Mutating a nanobody against a DUF732 domain-containing protein

The target is a DUF732 domain-containing protein from Nocardiopsaceae: MRALTATLAALALTAATACGNSGPDLPEHEQAFLDALYEDAKQAGSGIHGLGDQDNLDLGYAVCEDLADGMAPTDVVASLQPAGEETPISKVASSLVGHADVYLCDTDE

The starting nanobody, numbered sequentially along its chain, is: DVQLQASGGGSVQAGGSLRLSCVASQNISSFSSMGWYRQVPGSQRERVALILPRATVEAGSVEGRFTISRDNAKNSIYLQMNNLKPEDSAVYYCRAHRDRSYWGQGTQVTVSS

Structure prediction before any mutation:
Amino acid sequence: MRALTATLAALALTAATACGNSGPDLPEHEQAFLDALYEDAKQAGSGIHGLGDQDNLDLGYAVCEDLADGMAPTDVVASLQPAGEETPISKVASSLVGHADVYLCDTDE
Amino acid sequence: DVQLQASGGGSVQAGGSLRLSCVASQNISSFSSMGWYRQVPGSQRERVALILPRATVEAGSVEGRFTISRDNAKNSIYLQMNNLKPEDSAVYYCRAHRDRSYWGQGTQVTVSS
């Protein structure tokens, strides 16, 4: 007697399909920008993560547009630092400009 | 196409105030950022204010005298300019970004001492 073993092993697998969709919907360079920014924000005591990922990316790309227009990096940093009062953005302005230049400005959008 | 119309410039004496307006032809909530820039002839443009969905930033160079704001119902952003100085004299432009940058036509601000 020959066993008809349809071993339905496990096709299961899964799921993995959802991983791409449930993970960040961001390109790697955008995620790298956020990771670097949030690490520096932690050390500076900045609550910049409270703006949310998309607002922080939009800010980084605004920095890139200013640099592409020929604005010096030190002037871009100064444009993020209002007089008299520290803000979540102003506390990390140098880091934000530097990380945008490294991770966001070298890629086409 | 996106069109931005800046207005509200004019001549004012030092210490005075002006309010600039920028009206978009489309819903401004669709833009990732908007801002105000100024340019003196022969110089590079300077960003004086930026507005994001949940944040605003005004440049240190304006010393807390300028405030950017938004009214989504009017598809407009504004720049309130107080205690104006002669060095604030420039052409002011609004900018919006979505898929690319869109620029308004400038509005002249002239501050006399």

All structures and binding outcomes here are computed, and none is measured.

The first step puts lysine in place of Leu52 in the binder's CDR2, and the variant is predicted to bind far less tightly than the starting design. The leucine rests against target Asp58 and Leu59, whereas the lysine variant has no reliable pose. Despite the nearby acid, a charge seems a poor exchange for that packing. The starting design remains the template, the best so far, on which each mutation is made.

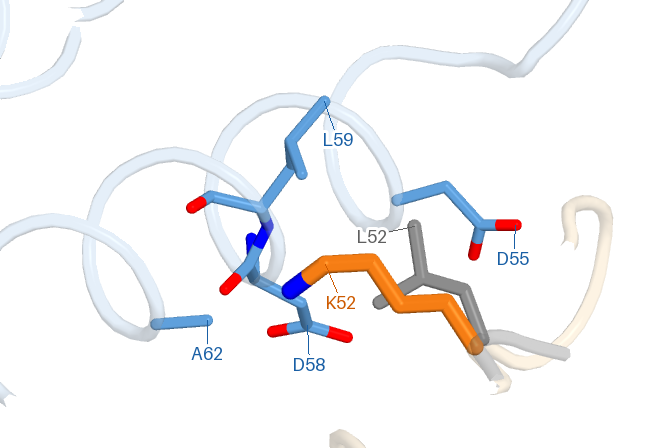
Lysine in place of Leu52, laid onto the earlier pose, with the old side chain gray, the new one orange, and target Asp55, Asp58, Leu59 and Ala62 blue. Throughout, dashed lines are the polar contacts of just the one model drawn; the text goes by what most predictions agree on, which may be fewer bonds.

With threonine in place of Glu58 in CDR2, predicted binding is far worse than the template's. The glutamate only grazes target Ser79 and Pro82, yet the variant cannot be placed with confidence. Such light contacts do not explain the loss.

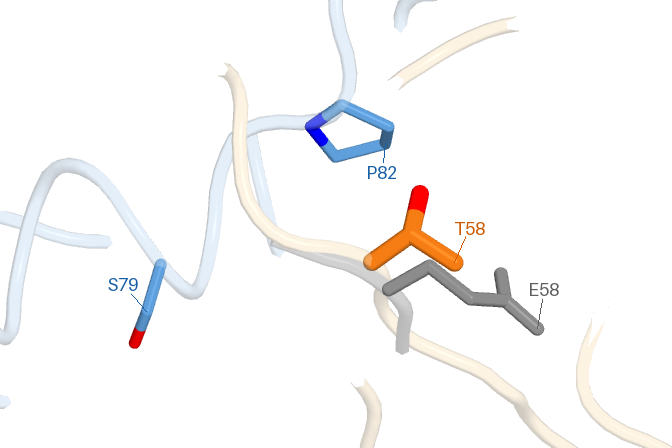
Threonine in place of binder Glu58, with target Ser79 and Pro82.

Glycine in place of Leu52 gives a weaker predicted binder. The nanobody adopts a different pose, in which position 52 has left target Asp58 and Leu59 and just brushes target Asp101 and Val102. A side chain here probably helps set the binder's orientation.

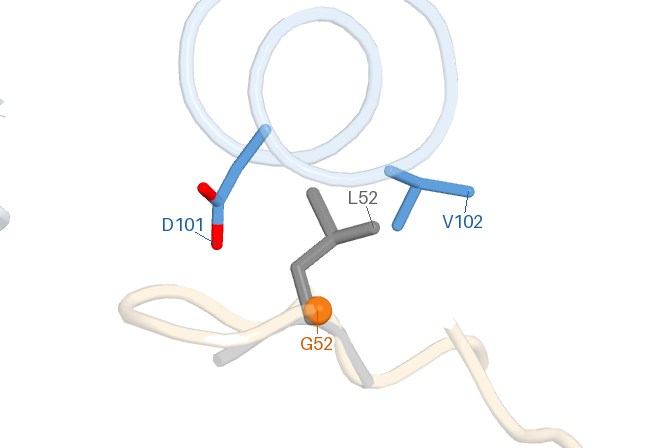
Glycine in place of Leu52, with the old binder laid onto the new pose by target Asp101 and Val102.

The next step puts tyrosine in place of His97 in CDR3, and the modelled complex is tighter. Histidine both hydrogen-bonds to target Glu65 and lies against it, while tyrosine keeps only the packing. The larger ring may cover this helix surface well enough to outweigh the lost bond. The Tyr97 variant becomes the template.

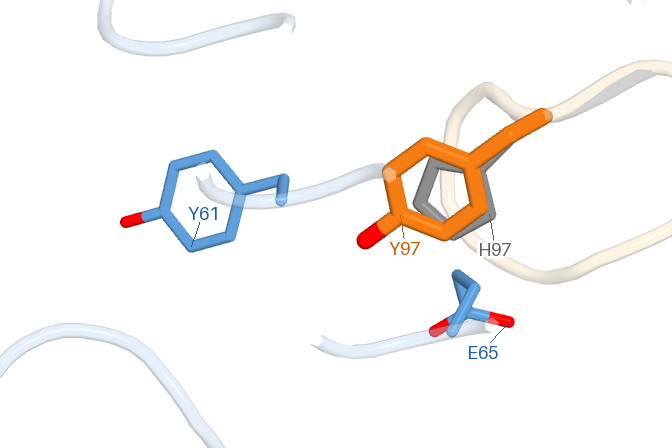
Tyrosine in place of His97, with the old binder laid onto the new pose by target Tyr61 and Glu65.

With isoleucine in place of Val57 in CDR2, computed binding is on par with the template's. Valine touches target Leu80, and isoleucine also reaches target Leu59 and Ile89. This hydrophobic patch accepts the extra carbon without evident benefit, so valine stays.

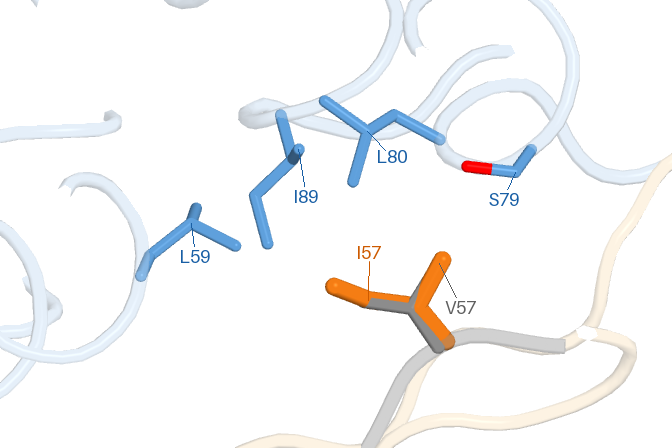
Isoleucine in place of Val57, with target Leu59, Ser79, Leu80 and Ile89.

The variant with glutamine in place of Tyr97 is expected to be a weaker binder. Both side chains lean on target Glu65, so that contact alone does not separate them. A flexible amide presumably offers a poorer packing surface than a broad, rigid ring.

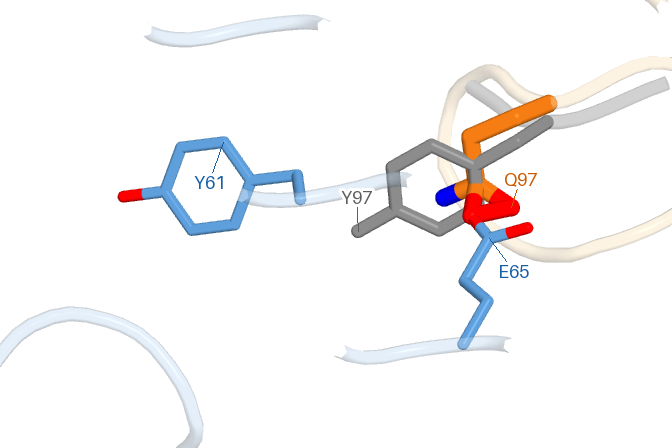
Glutamine in place of Tyr97, with target Tyr61 and Glu65.

Methionine in place of Thr56 in CDR2 is predicted to make the complex much less tight. The threonine has no lasting contact with the target, and the variant has no dependable pose, so there is no lost interaction to point to.

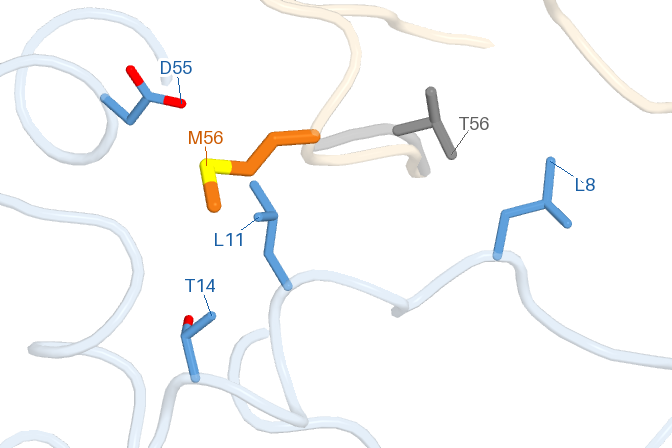
Methionine in place of Thr56, laid onto the earlier pose, with target Leu8, Leu11, Thr14 and Asp55.

With valine in place of Thr56, modelled binding is also far worse, and the pose is uncertain. Valine has nearly the shape of threonine but lacks its hydroxyl, which suggests that the hydroxyl matters, perhaps within the nanobody itself.

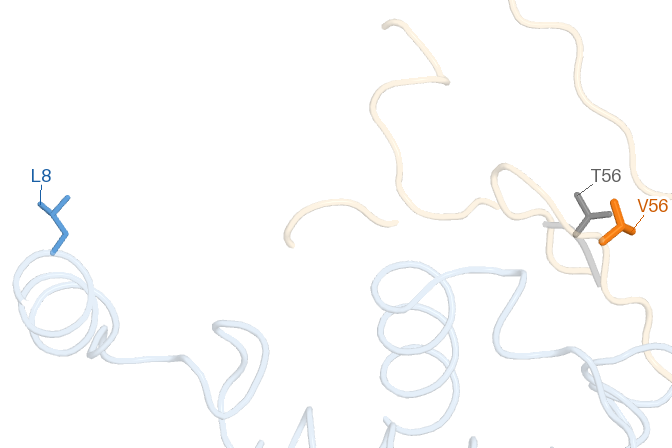
Valine in place of Thr56, with target Leu8.

Aspartate in place of Thr56 gives a much weaker predicted binder, again without a settled pose. Polarity alone is apparently not enough. Threonine may support the conformation of CDR2, though the interface contacts cannot show this.

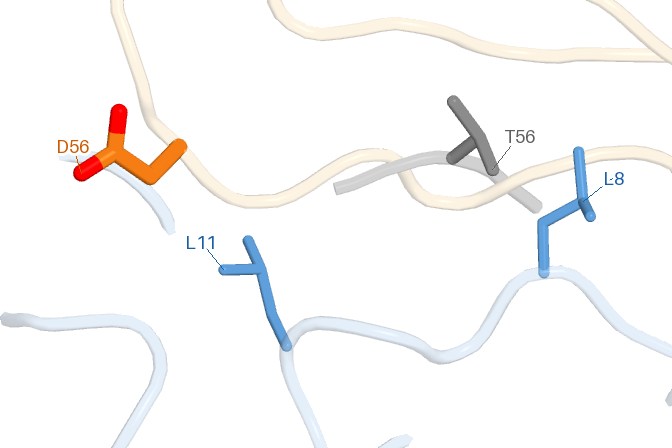
Aspartate in place of Thr56, laid onto the earlier pose, with target Leu8 and Leu11.

With glutamate in place of Arg95 in CDR3, the nanobody is computed to bind far less tightly. The arginine forms salt bridges with target Glu65 and Asp66, and also lies along Glu65 and hydrogen-bonds to its backbone. The variant finds no convincing pose, plausibly because an acid now faces a cluster of acids.

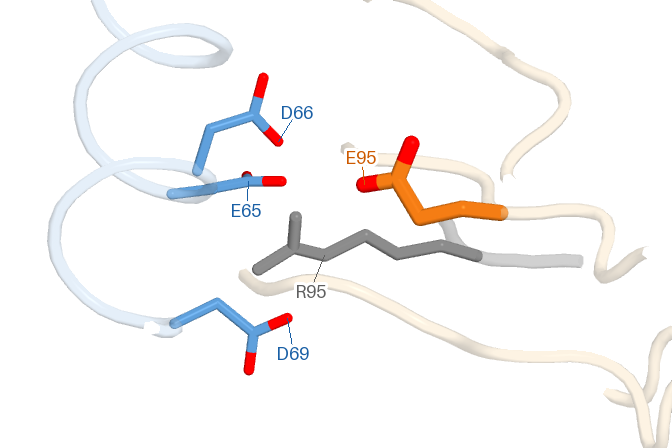
Glutamate in place of Arg95, with target Glu65, Asp66 and Asp69.

Predicted binding with tyrosine in place of the binder's Glu58 is far worse than the template's. The glutamate's faint contact with target Ser79 and Pro82 gives way to an unreliable pose. Since a small and a large neutral residue both fail, the glutamate may have a role in charge or loop structure that its contacts do not reveal.

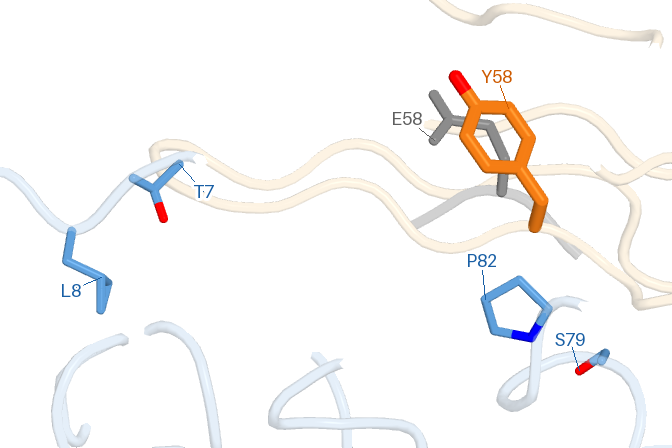
Tyrosine in place of binder Glu58, with target Thr7, Leu8, Ser79 and Pro82.

Isoleucine in place of Arg95 makes a far weaker binder in the predictions, with no trustworthy placement on the target. Isoleucine would not repel target Glu65 and Asp66, but it cannot pair with them either. Losing the arginine's interactions therefore seems damaging even without a reversed charge.

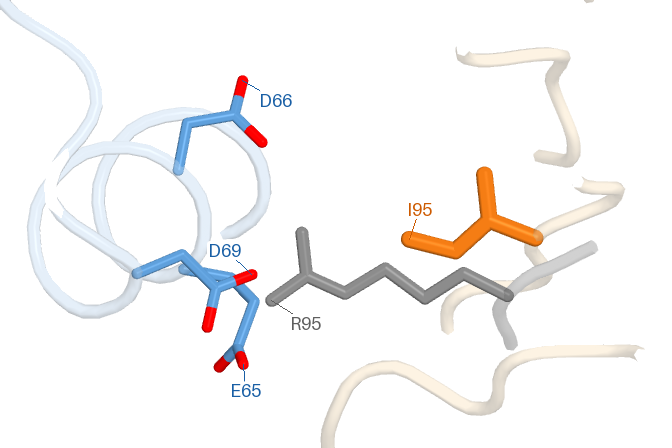
Isoleucine in place of Arg95, with target Glu65, Asp66 and Asp69.

With glycine in place of Tyr97, the modelled complex is much less tight. The packing against target Glu65 disappears, and framework Gln44 loses a hydrogen bond to the backbone of target Asp69. Taken with the milder loss for glutamine, this suggests that position 97 needs a substantial surface to lay against the helix.

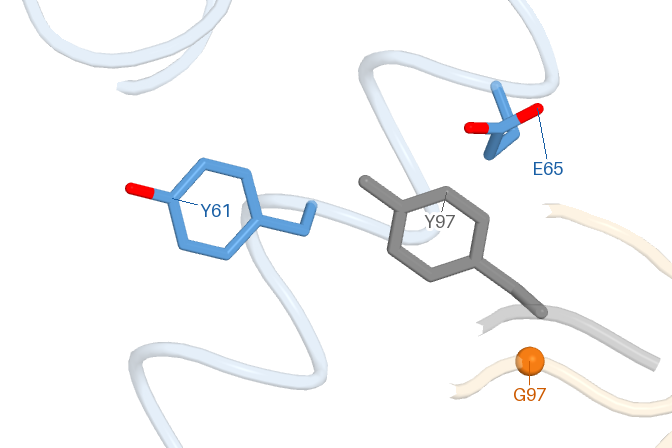
Glycine in place of Tyr97, with target Tyr61 and Glu65.

The next mutation is tyrosine in place of Leu52, and expected binding is far worse. Leucine fits against target Asp58 and Leu59, while the tyrosine variant has no well-defined pose. The ring is probably too bulky for this site.

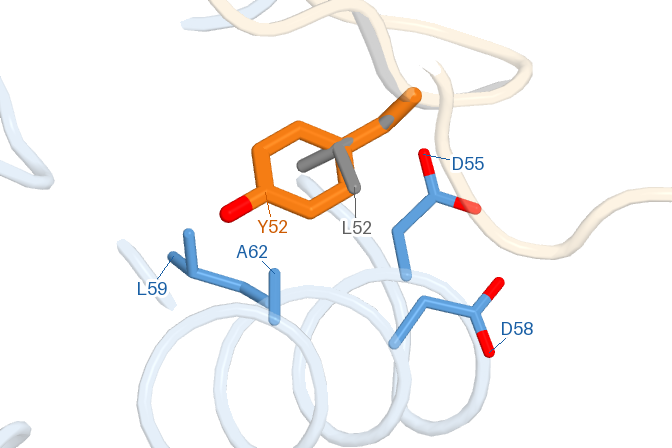
Tyrosine in place of Leu52, laid onto the earlier pose, with target Asp55, Asp58, Leu59 and Ala62.

Lysine in place of Ser32 in CDR1 gives a stronger predicted binder. Both residues sit against target Asp58, and no salt bridge appears. The gain may come from a looser attraction between the added positive charge and this acidic helix. Lys32 joins Tyr97 in the template.

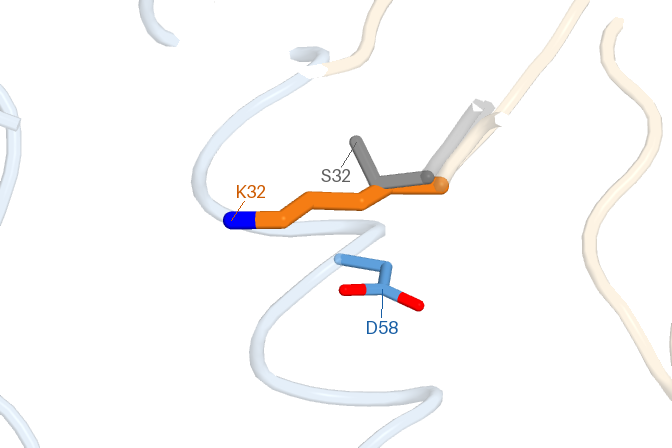
Lysine in place of Ser32, with target Asp58.

On this template, the variant with isoleucine in place of Val57 is predicted to bind about as tightly as its parent. It keeps the contact with target Leu80 and adds target Ile89, while binder Arg54 settles against target Asp55. Once more the extra contact brings no clear gain, and valine is retained.

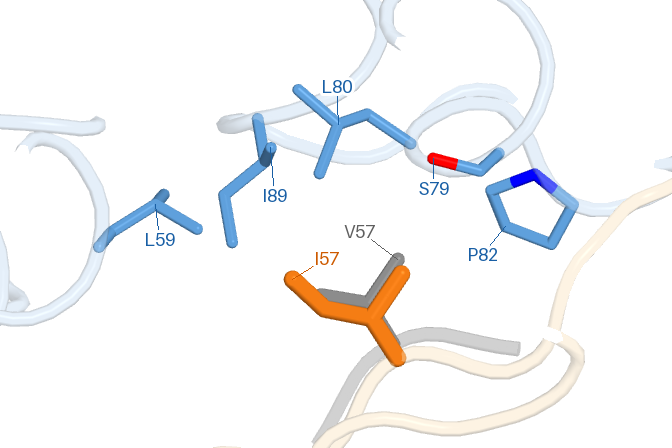
Isoleucine in place of Val57, with target Leu59, Ser79, Leu80, Pro82 and Ile89.

With valine in place of Ala59 in CDR2, computed binding is far worse. Alanine nestles against target Ser79, but valine meets target Pro82 instead. Binder Pro53 loses its contact with target Asp55, and binder Arg54 loses its backbone hydrogen bond to the same residue. Meanwhile binder Ala55 shifts from target Leu51 to Asp55, and binder Val57 picks up Leu51. The branched side chain appears to push CDR2 out of register.

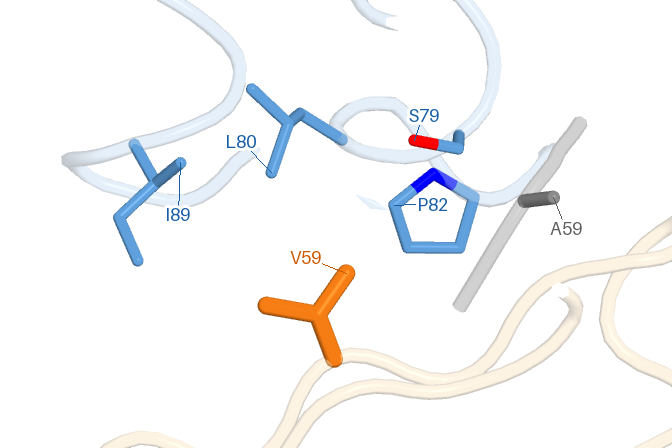
Valine in place of Ala59, with the old binder laid onto the new pose by target Ser79, Leu80, Pro82 and Ile89.

Isoleucine in place of Arg54 in CDR2 is predicted to give a much weaker binder. It keeps the backbone hydrogen bond to target Asp55 and packs against that residue and target Leu51, but lacks the arginine's hydrogen bond to the Leu51 backbone. Farther off, binder Arg95 loses a salt bridge with target Asp69, while binder Gln44 gains a hydrogen bond to the backbone of target Gly70. The new contacts seemingly cannot make up for the lost polar interactions and positive charge.

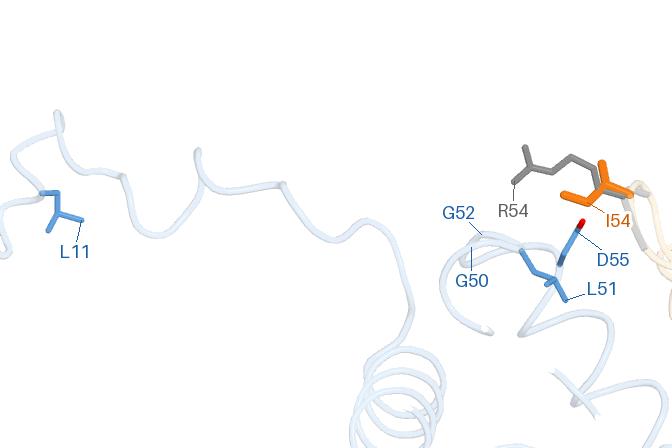
Isoleucine in place of Arg54, with target Gly50, Leu51, Gly52 and Asp55.

With isoleucine in place of Leu52, the modelled complex is tighter than the template's. The side chain's packing moves from target Asp58 and Leu59 to target Asp55, and binder Arg54 now rests on Asp55 too. Isoleucine keeps leucine's size and hydrophobicity, unlike lysine, glycine or tyrosine, and its branch nearer the backbone may seat the loop better. The mutation is kept.

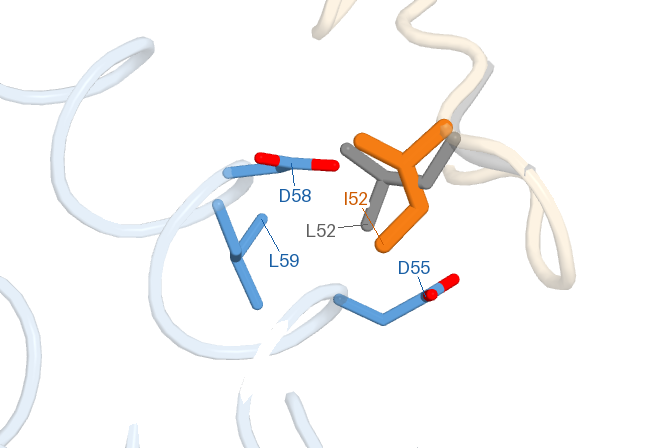
Isoleucine in place of Leu52, with target Asp55, Asp58 and Leu59.

The best design carries Lys32, Ile52 and Tyr97, and is predicted to bind far better than the starting nanobody, with a confidently modelled interface: DVQLQASGGGSVQAGGSLRLSCVASQNISSFKSMGWYRQVPGSQRERVALIIPRATVEAGSVEGRFTISRDNAKNSIYLQMNNLKPEDSAVYYCRAYRDRSYWGQGTQVTVSS

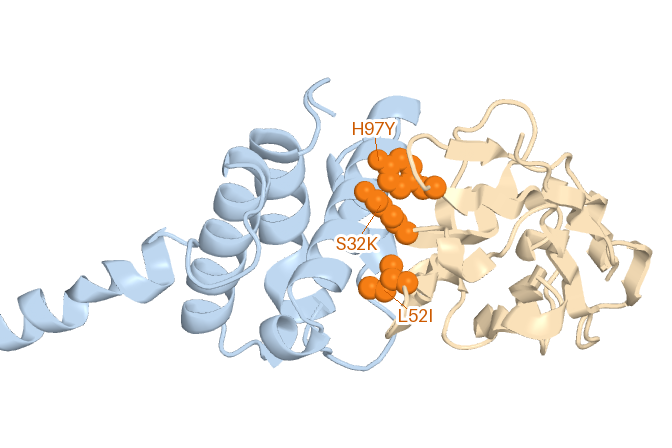
The whole final complex, with the target pale blue, the binder pale orange, and Lys32, Ile52 and Tyr97 as orange spheres.

The predictions favor a binder that brings positive charge to the target's acidic helix, from Asp55 to Asp69. In the final complex, binder Arg95 pairs with target Glu65, Asp66 and Asp69, binder Arg54 pairs with target Asp55, and binder Lys32 lies against target Asp58. Around these charges, the preference is for a medium-sized aliphatic residue at binder position 52, with isoleucine the best of those tried, and an aromatic ring at 97, where tyrosine covers target Tyr61 and Glu65. Binder position 59 does better as a small alanine beside target Ser79, while either valine or isoleucine serves at 57 against target Leu80.

The binder's Tyr37 and Arg47 also engage target Asp66, its Gly60 makes a backbone hydrogen bond with target Gln81, and its Ser101 bonds to target Glu65, though none of these is tested by mutation. The predictions argue against replacing the binder's arginines at 54 and 95, putting charge, a ring or glycine at 52, shrinking 97 or enlarging 59. They also favor keeping its Thr56 and Glu58, which hardly touch the target yet tolerate none of the replacements tried.